Side-chain replacements in a nanobody against a DUF7355 protein

The target is a DUF7355 domain-containing protein from Kanagawavirus, and the sequence used here may be just one domain of it. The site is a mainly helical surface where nonpolar side chains lie among polar ones.

Target sequence: MFPKIQEVVDVVFRQVLSNHIRQKLDSSVEAKIHAEVTGVLNIMYGDFVERVEIKHTSFTSYIEVHFNAEDPYIVWVEFDLTTATSSKGFI

Starting nanobody (VHH): EVQLQESGGGLVQAGGSLRLSCAASGSLSSVLAVGWYRQAPGKQREVVAVITSSGSTIYVDSVKGRFTISRDNAKNTVYLQMNSLKPEDTAVYYCNVQLGLDPDDNEWGKGTLVTVSS

Modelled complex:
């Protein structure tokens, strides 16, 4: 099934990030989040998932999901574990 | 390499219940996620339910409220409790484990047949 942007965002936020609220985002927590997102998306979207990356700025963090579709695209989910907030984008 | 064996399939009347088991030959504590899939005759295999390493669950709309995925790490087993079964739930049910970040790093069980009669 072709990934829908809002469905991807809901999976990442509701099924993974929500379990890490109030955790300090260190390398161990980051590795767990990365593994959980990757595992779920590989099951849900299989061949469409190219890669998952976590990136940081000075103030915030992002999960980028790169899809290998006919028109490749990226869904990103900005998150902050201390406030239980997220925002999303699409390229 | 992890080997998977599904069990618990069979013939059941509509409205009935079945509990499927997916027993792993090794520890499931380090797998990224476990999925139950089903394949009806002449159809593509489809995901039914997913359980994450942290215990979060995802269901497709057609089974929400009727199916429950769970895991018992001490037994290295994942379950699919299927209630209020319908004829359209008839399929071979498979479990799949995601072992690593590479999507090809996964293992399938052999499948168990569920037949729901009207």
């Amino acid at each position: 099934m072709f990934p829908k942007i809002q469905e991807v965002v809901d999976v990442v936020f509701r099924q993974v990030l929500s379990n890490h609220i109030r955790q300090k985002l260190d390398s161990s927590v980051e590795a767990k989040i990365h593994a959980e997102v990757t595992g779920v998306l590989n099951i849900m979207y299989g061949d469409f998932v190219e890669r998952v990356e976590i990136k940081h700025t000075s103030f915030t963090s992002y999960i980028e999901v790169h899809f290998n579709a006919e028109d490749p695209y990226i869904v990103w989910v900005e998150f902050d574990l201390t406030t239980a907030t997220s925002s999303k984008g699409f390229i | 390499e992890v080997q998977l064996q599904e069990s618990g399939g069979g013939l059941v009347q509509a409205g009935g219940s079945l509990r499927l088991s997916c027993a792993a030959s090794g520890s499931l504590s380090s797998v990224l996620a476990v999925g139950w899939y089903r394949q009806a005759p002449g159809k593509q295999r489809e995901v039914v339910a997913v359980i994450t390493s942290s215990g979060s669950t995802i269901y497709v709309d057609s089974v929400k409220g009727r199916f429950t995925i769970s895991r018992d790490n001490a037994k290295n087993t994942v379950y699919l409790q299927m209630n209020s079964l319908k004829p359209e739930d008839t399929a071979v049910y498979y479990c799949n484990v995601q072992l690593g970040l590479d999507p090809d790093d996964n293992e399938w069980g052999k499948g168990t047949l569920v037949t729901v009669s009207s």

Residues are numbered sequentially along each chain, not by an antibody scheme. Every structure and outcome here comes from computational prediction, so the effects on binding are plausible estimates and none has been measured.

Initially, the nanobody's CDR1 loop lies against target A35, T38 and G39. CDR2 covers target V40, I43 and M44 and forms hydrogen bonds with Q15, N19 and E36, while CDR3 meets target H34, T38, N42 and I43. Replacements are always in the nanobody, and each variant is compared with the template, the best design up to that point.

1. The first variant combines G35D in CDR1 with S53N in CDR2. G35 only grazes target I43, while S53 forms a hydrogen bond with target E36. The variant is a far poorer predicted binder, and the model cannot place it reliably. A charge beside nonpolar I43 may be costly, or the longer asparagine may miss the serine's bond.

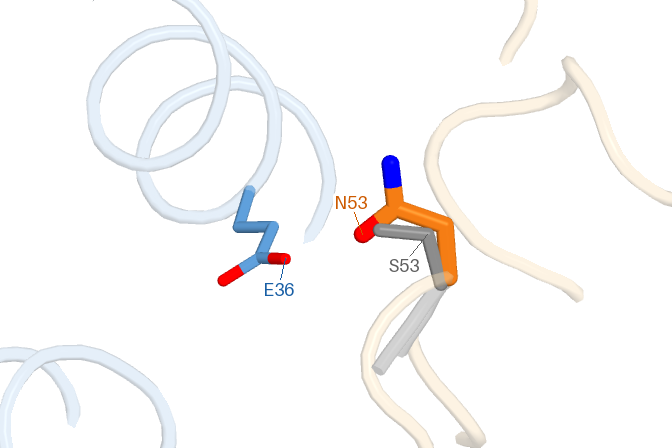
S53N near target E36, with the variant overlaid on the template's pose; in the close-ups, old side chains are gray, new ones orange and target residues blue. Throughout, dashed lines are the polar contacts of just the one model drawn; only those that persist from model to model count as bonds in the text.

2. L32P changes a CDR1 leucine that rests against target A35, T38 and G39, and I58V shortens a CDR2 residue touching target Q15, V40 and M44. This variant is superior by the score and becomes the template. P32 keeps only A35, and V58 trades V40 for V11. Nanobody A33 and V50 now reach target V40, and V50 also reaches M44, although L101 loses its backbone hydrogen bond to target N42. The smaller side chains may let their neighbors settle closer, but neither can be credited alone.

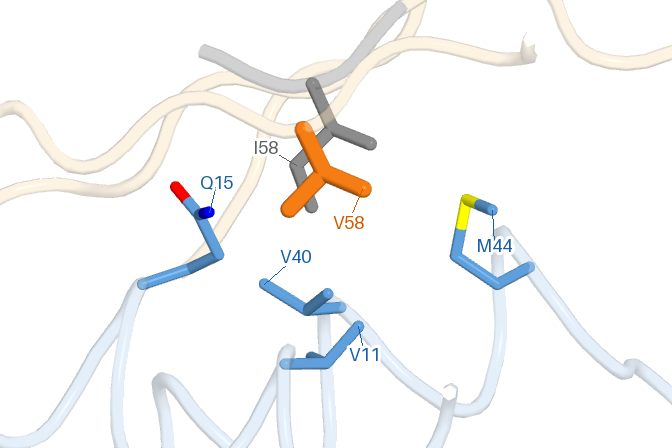
I58V among target V11, Q15, V40 and M44.

3. G35R puts arginine at the glycine that skims target I43, and L101T alters a CDR3 leucine lying against target H34, A35 and T38. The result is far inferior by the score, with no dependable pose. Both charges tried at position 35 accompany large losses, suggesting little tolerance for bulk or charge there. Threonine also offers less nonpolar surface than leucine.

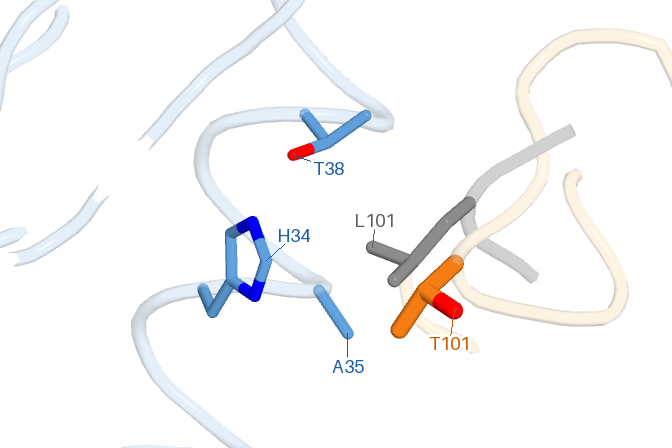
L101T by target H34, A35 and T38, with the variant overlaid on the template's pose.

4. P32H and V34A both fall in CDR1, where P32 touches target A35 and V34 has only marginal contact with target I43. Together they give a much poorer predicted binder whose position is uncertain. Histidine may fit badly against the helix, or alanine may leave the loop less well supported.

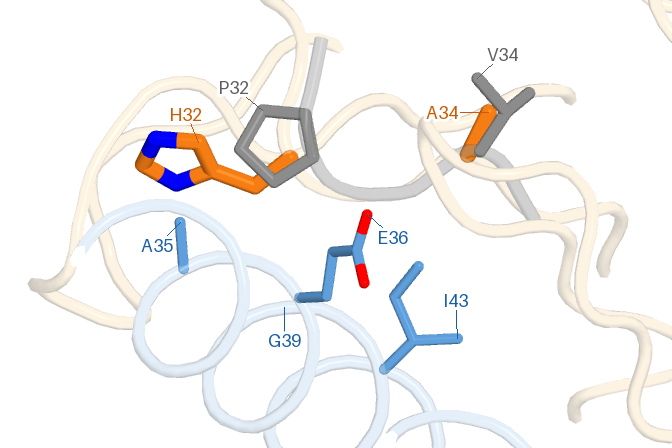
P32H and V34A with target A35, E36, G39 and I43.

5. Next come T57S in CDR2 and D102N in CDR3, at residues that just brush target Q15 and N42, respectively. The variant is inferior by the score. Both new residues remain peripheral, while nanobody S54 gains contact with target N19 and V58 loses target V11. These small shifts do not clearly explain the decline.

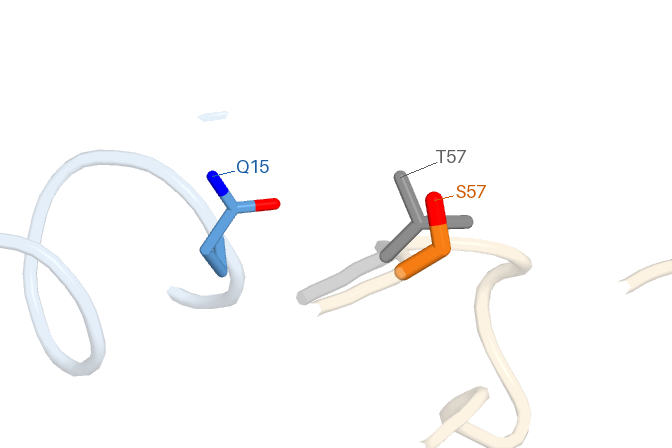
T57S beside target Q15.

6. This variant carries T52A, V58N and D102F. In CDR2, T52 lies against target E36 and V58 against V11, Q15 and M44, whereas D102 hardly meets target N42. It is a far poorer predicted binder, and no trustworthy complex emerges. A polar amide in the largely nonpolar surroundings of position 58 is one plausible cause, though the other replacements may contribute.

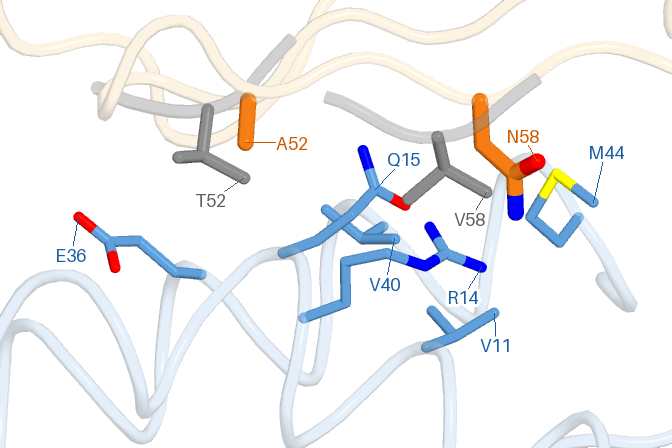
V58N and T52A with target V11, R14, Q15, E36, V40 and M44.

7. V58N, at the same contact with target V11, Q15 and M44, is now paired with Q98I, at a CDR3 glutamine touching target G39 and I43. By the score the pair is far inferior, and its placement is unreliable. The repeat casts further suspicion on asparagine at 58, but branched isoleucine may also fit poorly where the flexible glutamine lies.

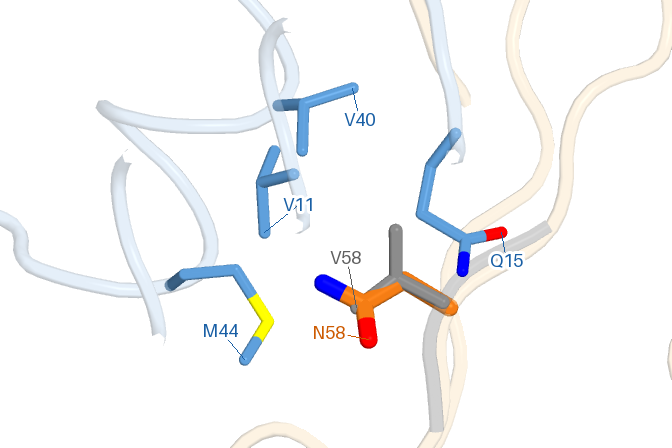
V58N among target V11, Q15, V40 and M44, with the variant overlaid on the template's pose.

8. S54K and T57D bring charges into CDR2. S54 forms hydrogen bonds with target E36 through both backbone and side chain, and T57 sits at the edge of target Q15. The variant is a much poorer predicted binder, without a convincing pose. Lysine might seem a natural partner for glutamate, but it probably cannot reproduce serine's short-range geometry, and target K32 is nearby.

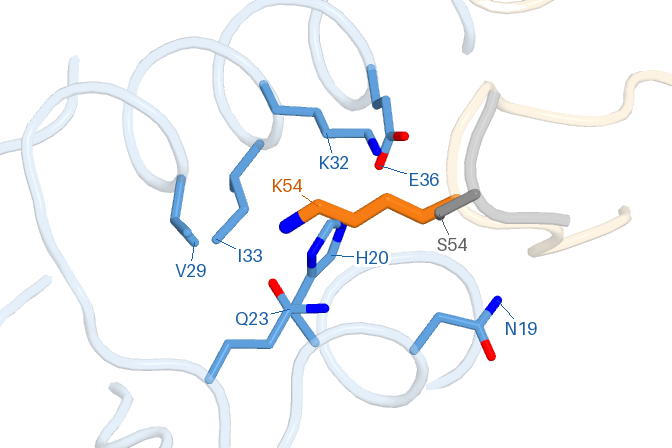
S54K near target N19, K32, E36 and their neighbors, with the variant overlaid on the template's pose.

9. V34L enlarges the valine that grazes target I43, and Q98N shortens the glutamine against target G39 and I43. The outcome is far inferior by the score. L34 stays marginal, and N98 keeps both contacts and adds target N42. However, nanobody L101 loses target H34 and T38, and V58 loses target V11. Conservative replacements can apparently loosen packing elsewhere.

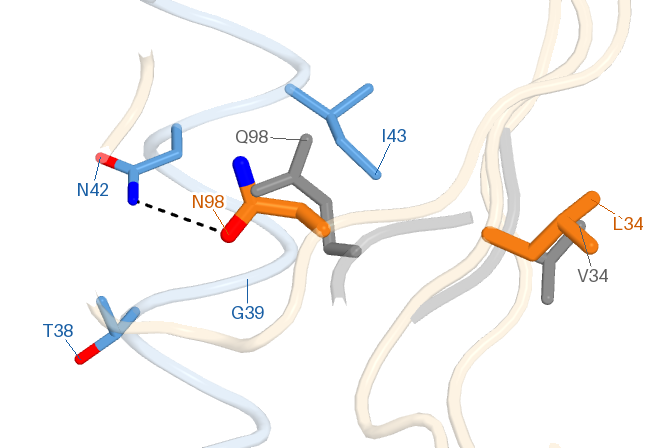
Q98N and V34L with target T38, G39, N42 and I43.

10. Here the replacements are S56A, V58I and D104R. S56 in CDR2 forms hydrogen bonds with target N19 and the backbone of Q15, V58 touches target V11, Q15 and M44, and D104 in CDR3 has no consistent partner. This is a better predicted binder, and all three pass into the template. A56 gives up the hydrogen bonds but stays against Q15, and the backbone of nanobody S54 now bonds to N19. I58 regains V40 in place of V11, while R104 still makes no lasting contact. The serine's bonds thus seem dispensable, although the source of the gain is unresolved.

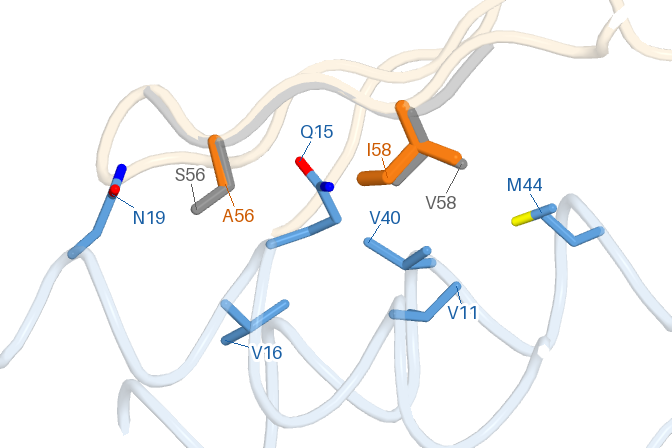
V58I and S56A with target V11, Q15, V16, N19, V40 and M44.

11. S54N and G55E alter neighboring CDR2 residues. S54 now forms hydrogen bonds with target N19 and E36, while G55 lightly touches N19. The variant proves far inferior by the score. N54 rests against N19 and bonds to target K32, but the E36 bonds are gone, and E55 finds no regular partner. Losing those bonds probably matters, and replacing glycine may also strain the turn.

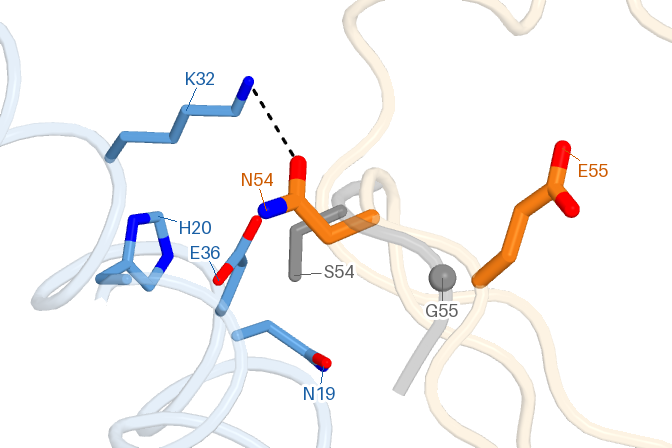
S54N and G55E with target N19, H20, K32 and E36.

12. P32M replaces the proline against target A35, and S54Y the serine bonded to target N19 and E36. The combination is a far poorer predicted binder. M32 adds target T38, and Y54 lies against target K32 and E36, keeping only a backbone bond to E36. Nanobody S53 loses its own E36 bond, A33 loses target V40, and framework V47 loses target I43. The larger side chains appear to gain local contacts at their neighbors' expense.

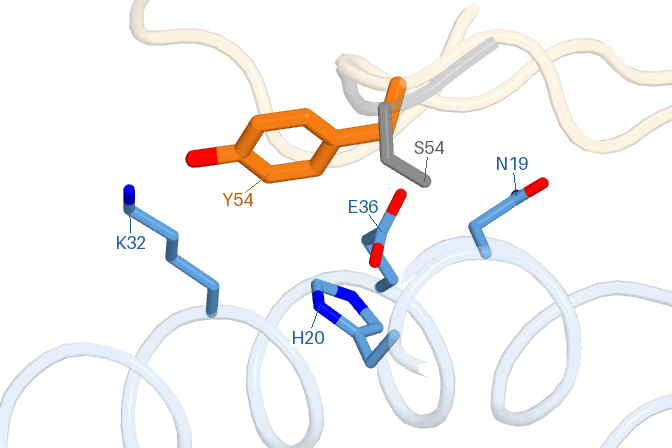
S54Y with target N19, H20, K32 and E36.

13. A33W puts tryptophan at a CDR1 alanine facing target G39 and V40, while L101N changes the leucine against target H34, A35 and T38. The score marks this variant as far inferior. The nanobody adopts a different pose, with W33 against target M44 and Y45 and bonded to the M44 backbone, and N101 by target Y45 and G46. The original site probably has no room for tryptophan, and asparagine is a poor stand-in for leucine's packing.

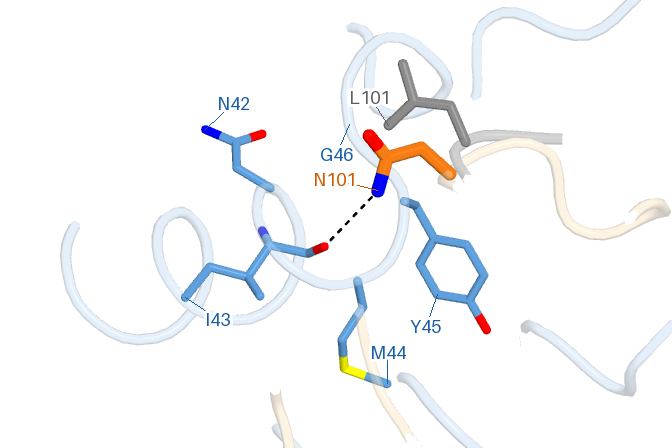
L101N near target N42 through G46, with the template overlaid on the variant's pose.

14. S54Y, again removing the serine bonded to target N19 and E36, is joined by P103F, at a CDR3 proline touching target N42. This variant is a poorer predicted binder. Y54 keeps both backbone bonds and meets target K32, but lacks the side-chain bond to E36. F103 extends to target G46 and D47, while nanobody A33 loses target V40. The decline is milder than in variant 12, so tyrosine alone may not account for that larger loss.

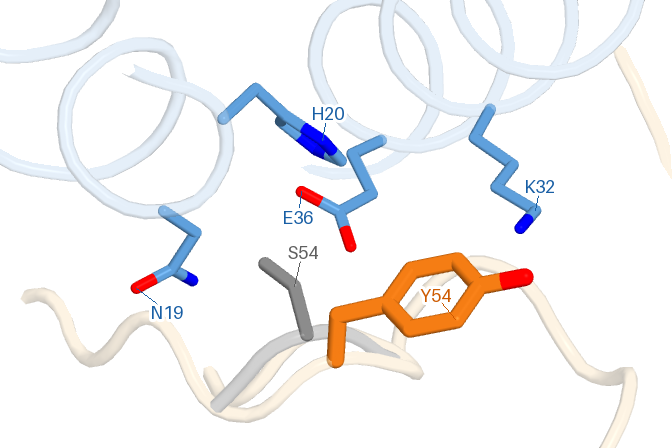
S54Y beside target N19, H20, K32 and E36.

15. P32M, at the contact with target A35, is combined with Q98L, at the glutamine touching target G39, N42 and I43. The variant is far inferior by the score and cannot be positioned with confidence. Isoleucine, asparagine and leucine at 98 have each accompanied a large loss, hinting that glutamine's reach and polar tip both matter. Methionine at 32 is also suspect.

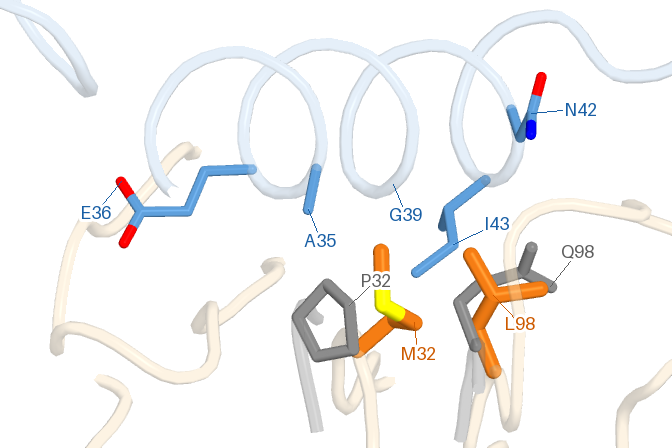
Q98L and P32M with target A35, E36, G39, N42 and I43.

16. P32T, A33G and S54A are made together. P32 touches target A35, A33 touches target G39 and V40, and S54 bonds to target N19 and E36. The result is a much poorer predicted binder with no well-defined pose. Glycine removes a packing methyl group and alanine a bonding hydroxyl, so both CDR1 and CDR2 may lose their fit.

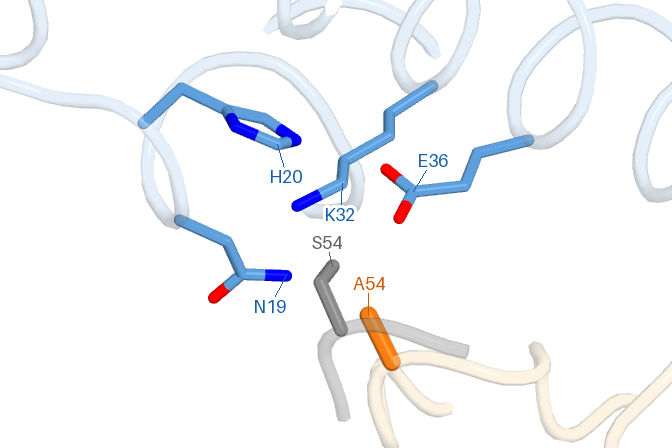
S54A with target N19, H20, K32 and E36.

17. V50T adds a hydroxyl at a CDR2 valine against target V40 and I43, and P103R changes the proline beside target N42. The variant is about level by the score, so the template stays. T50 trades V40 for M44. R103 keeps N42, forms a salt bridge with target D47 and bonds to the backbone of target V49. Exposed polar contacts may be worth little, or their benefit may be offset by threonine's polarity in a nonpolar patch.

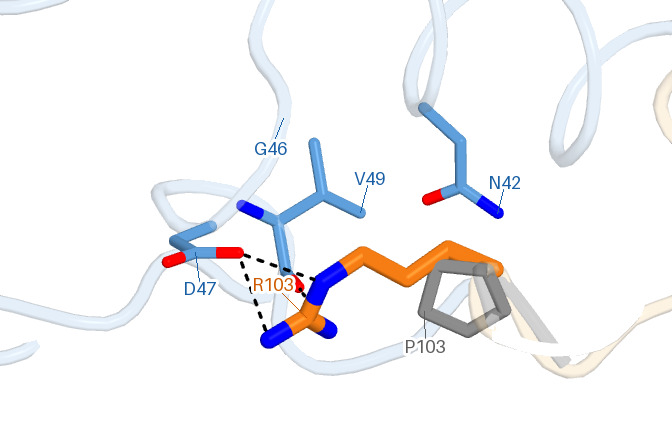
P103R with target N42, G46, D47 and V49.

18. P32L restores leucine at the contact with target A35, and A33V enlarges the alanine facing target G39 and V40. The variant is a better predicted binder and becomes the template. L32 touches target A35 and E36, while V33 covers target G39 and I43. Nanobody I58 gains target V11, and framework K64 forms a salt bridge with target E7. Meanwhile, framework Y37 loses target I43, including a hydrogen bond to its backbone, and Q98 loses target G39. Valine plausibly fills space that alanine leaves open without tryptophan's bulk, though leucine may share the credit.

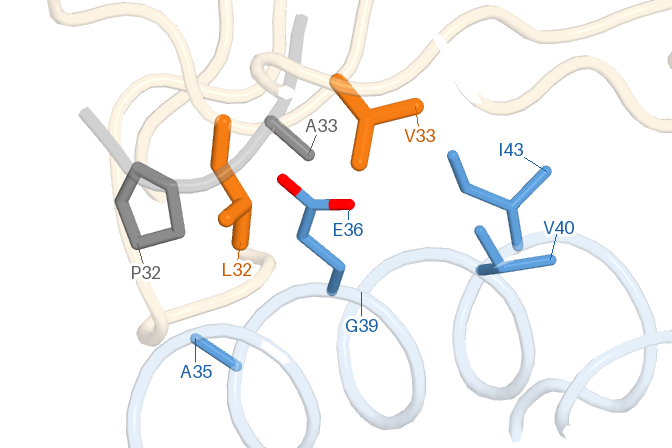
A33V and P32L with target A35, E36, G39, V40 and I43.

Variant 18 is the best design overall and a far better predicted binder than the starting nanobody, with a confidently modelled interface. Because positions 32 and 58 have returned to their original residues, it differs from the start only by A33V, S56A and D104R.

Final nanobody: EVQLQESGGGLVQAGGSLRLSCAASGSLSSVLVVGWYRQAPGKQREVVAVITSSGATIYVDSVKGRFTISRDNAKNTVYLQMNSLKPEDTAVYYCNVQLGLDPRDNEWGKGTLVTVSS

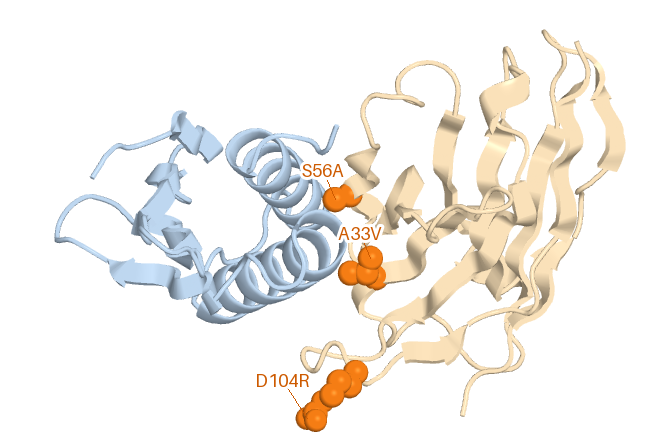
The final complex, with the target pale blue, the nanobody pale orange and side chains that differ from the start as orange spheres.

Against this target, the predictions favor aliphatic side chains of modest size over the helical surface. Nanobody V33, V47, V50 and I58 together cover target G39, V40, I43 and M44, while L32 and L101 meet A35. A56 lies against target V11, V12 and Q15. Proline at 32 and valine at 58 also appear in an improved design. At the margin, framework V60, D61 and K64 meet target F2, M1 and E7, respectively, though these positions are never varied.

The main polar anchor is target E36, for which the predictions favor the small hydroxyl side chains of nanobody T52, S53 and S54. Every variant that replaces one of them is a poorer predicted binder, as is every variant that replaces Q98, which lies beside target I43.

The predictions disfavor charge at nanobody position 35, tryptophan or glycine at 33, histidine, methionine or threonine at 32, and polar residues at 58 or 101. Since replacements always come in groups, these preferences are inferences. Overall, preserving the close fit and the bonds to E36 is favored over adding contacts with large side chains.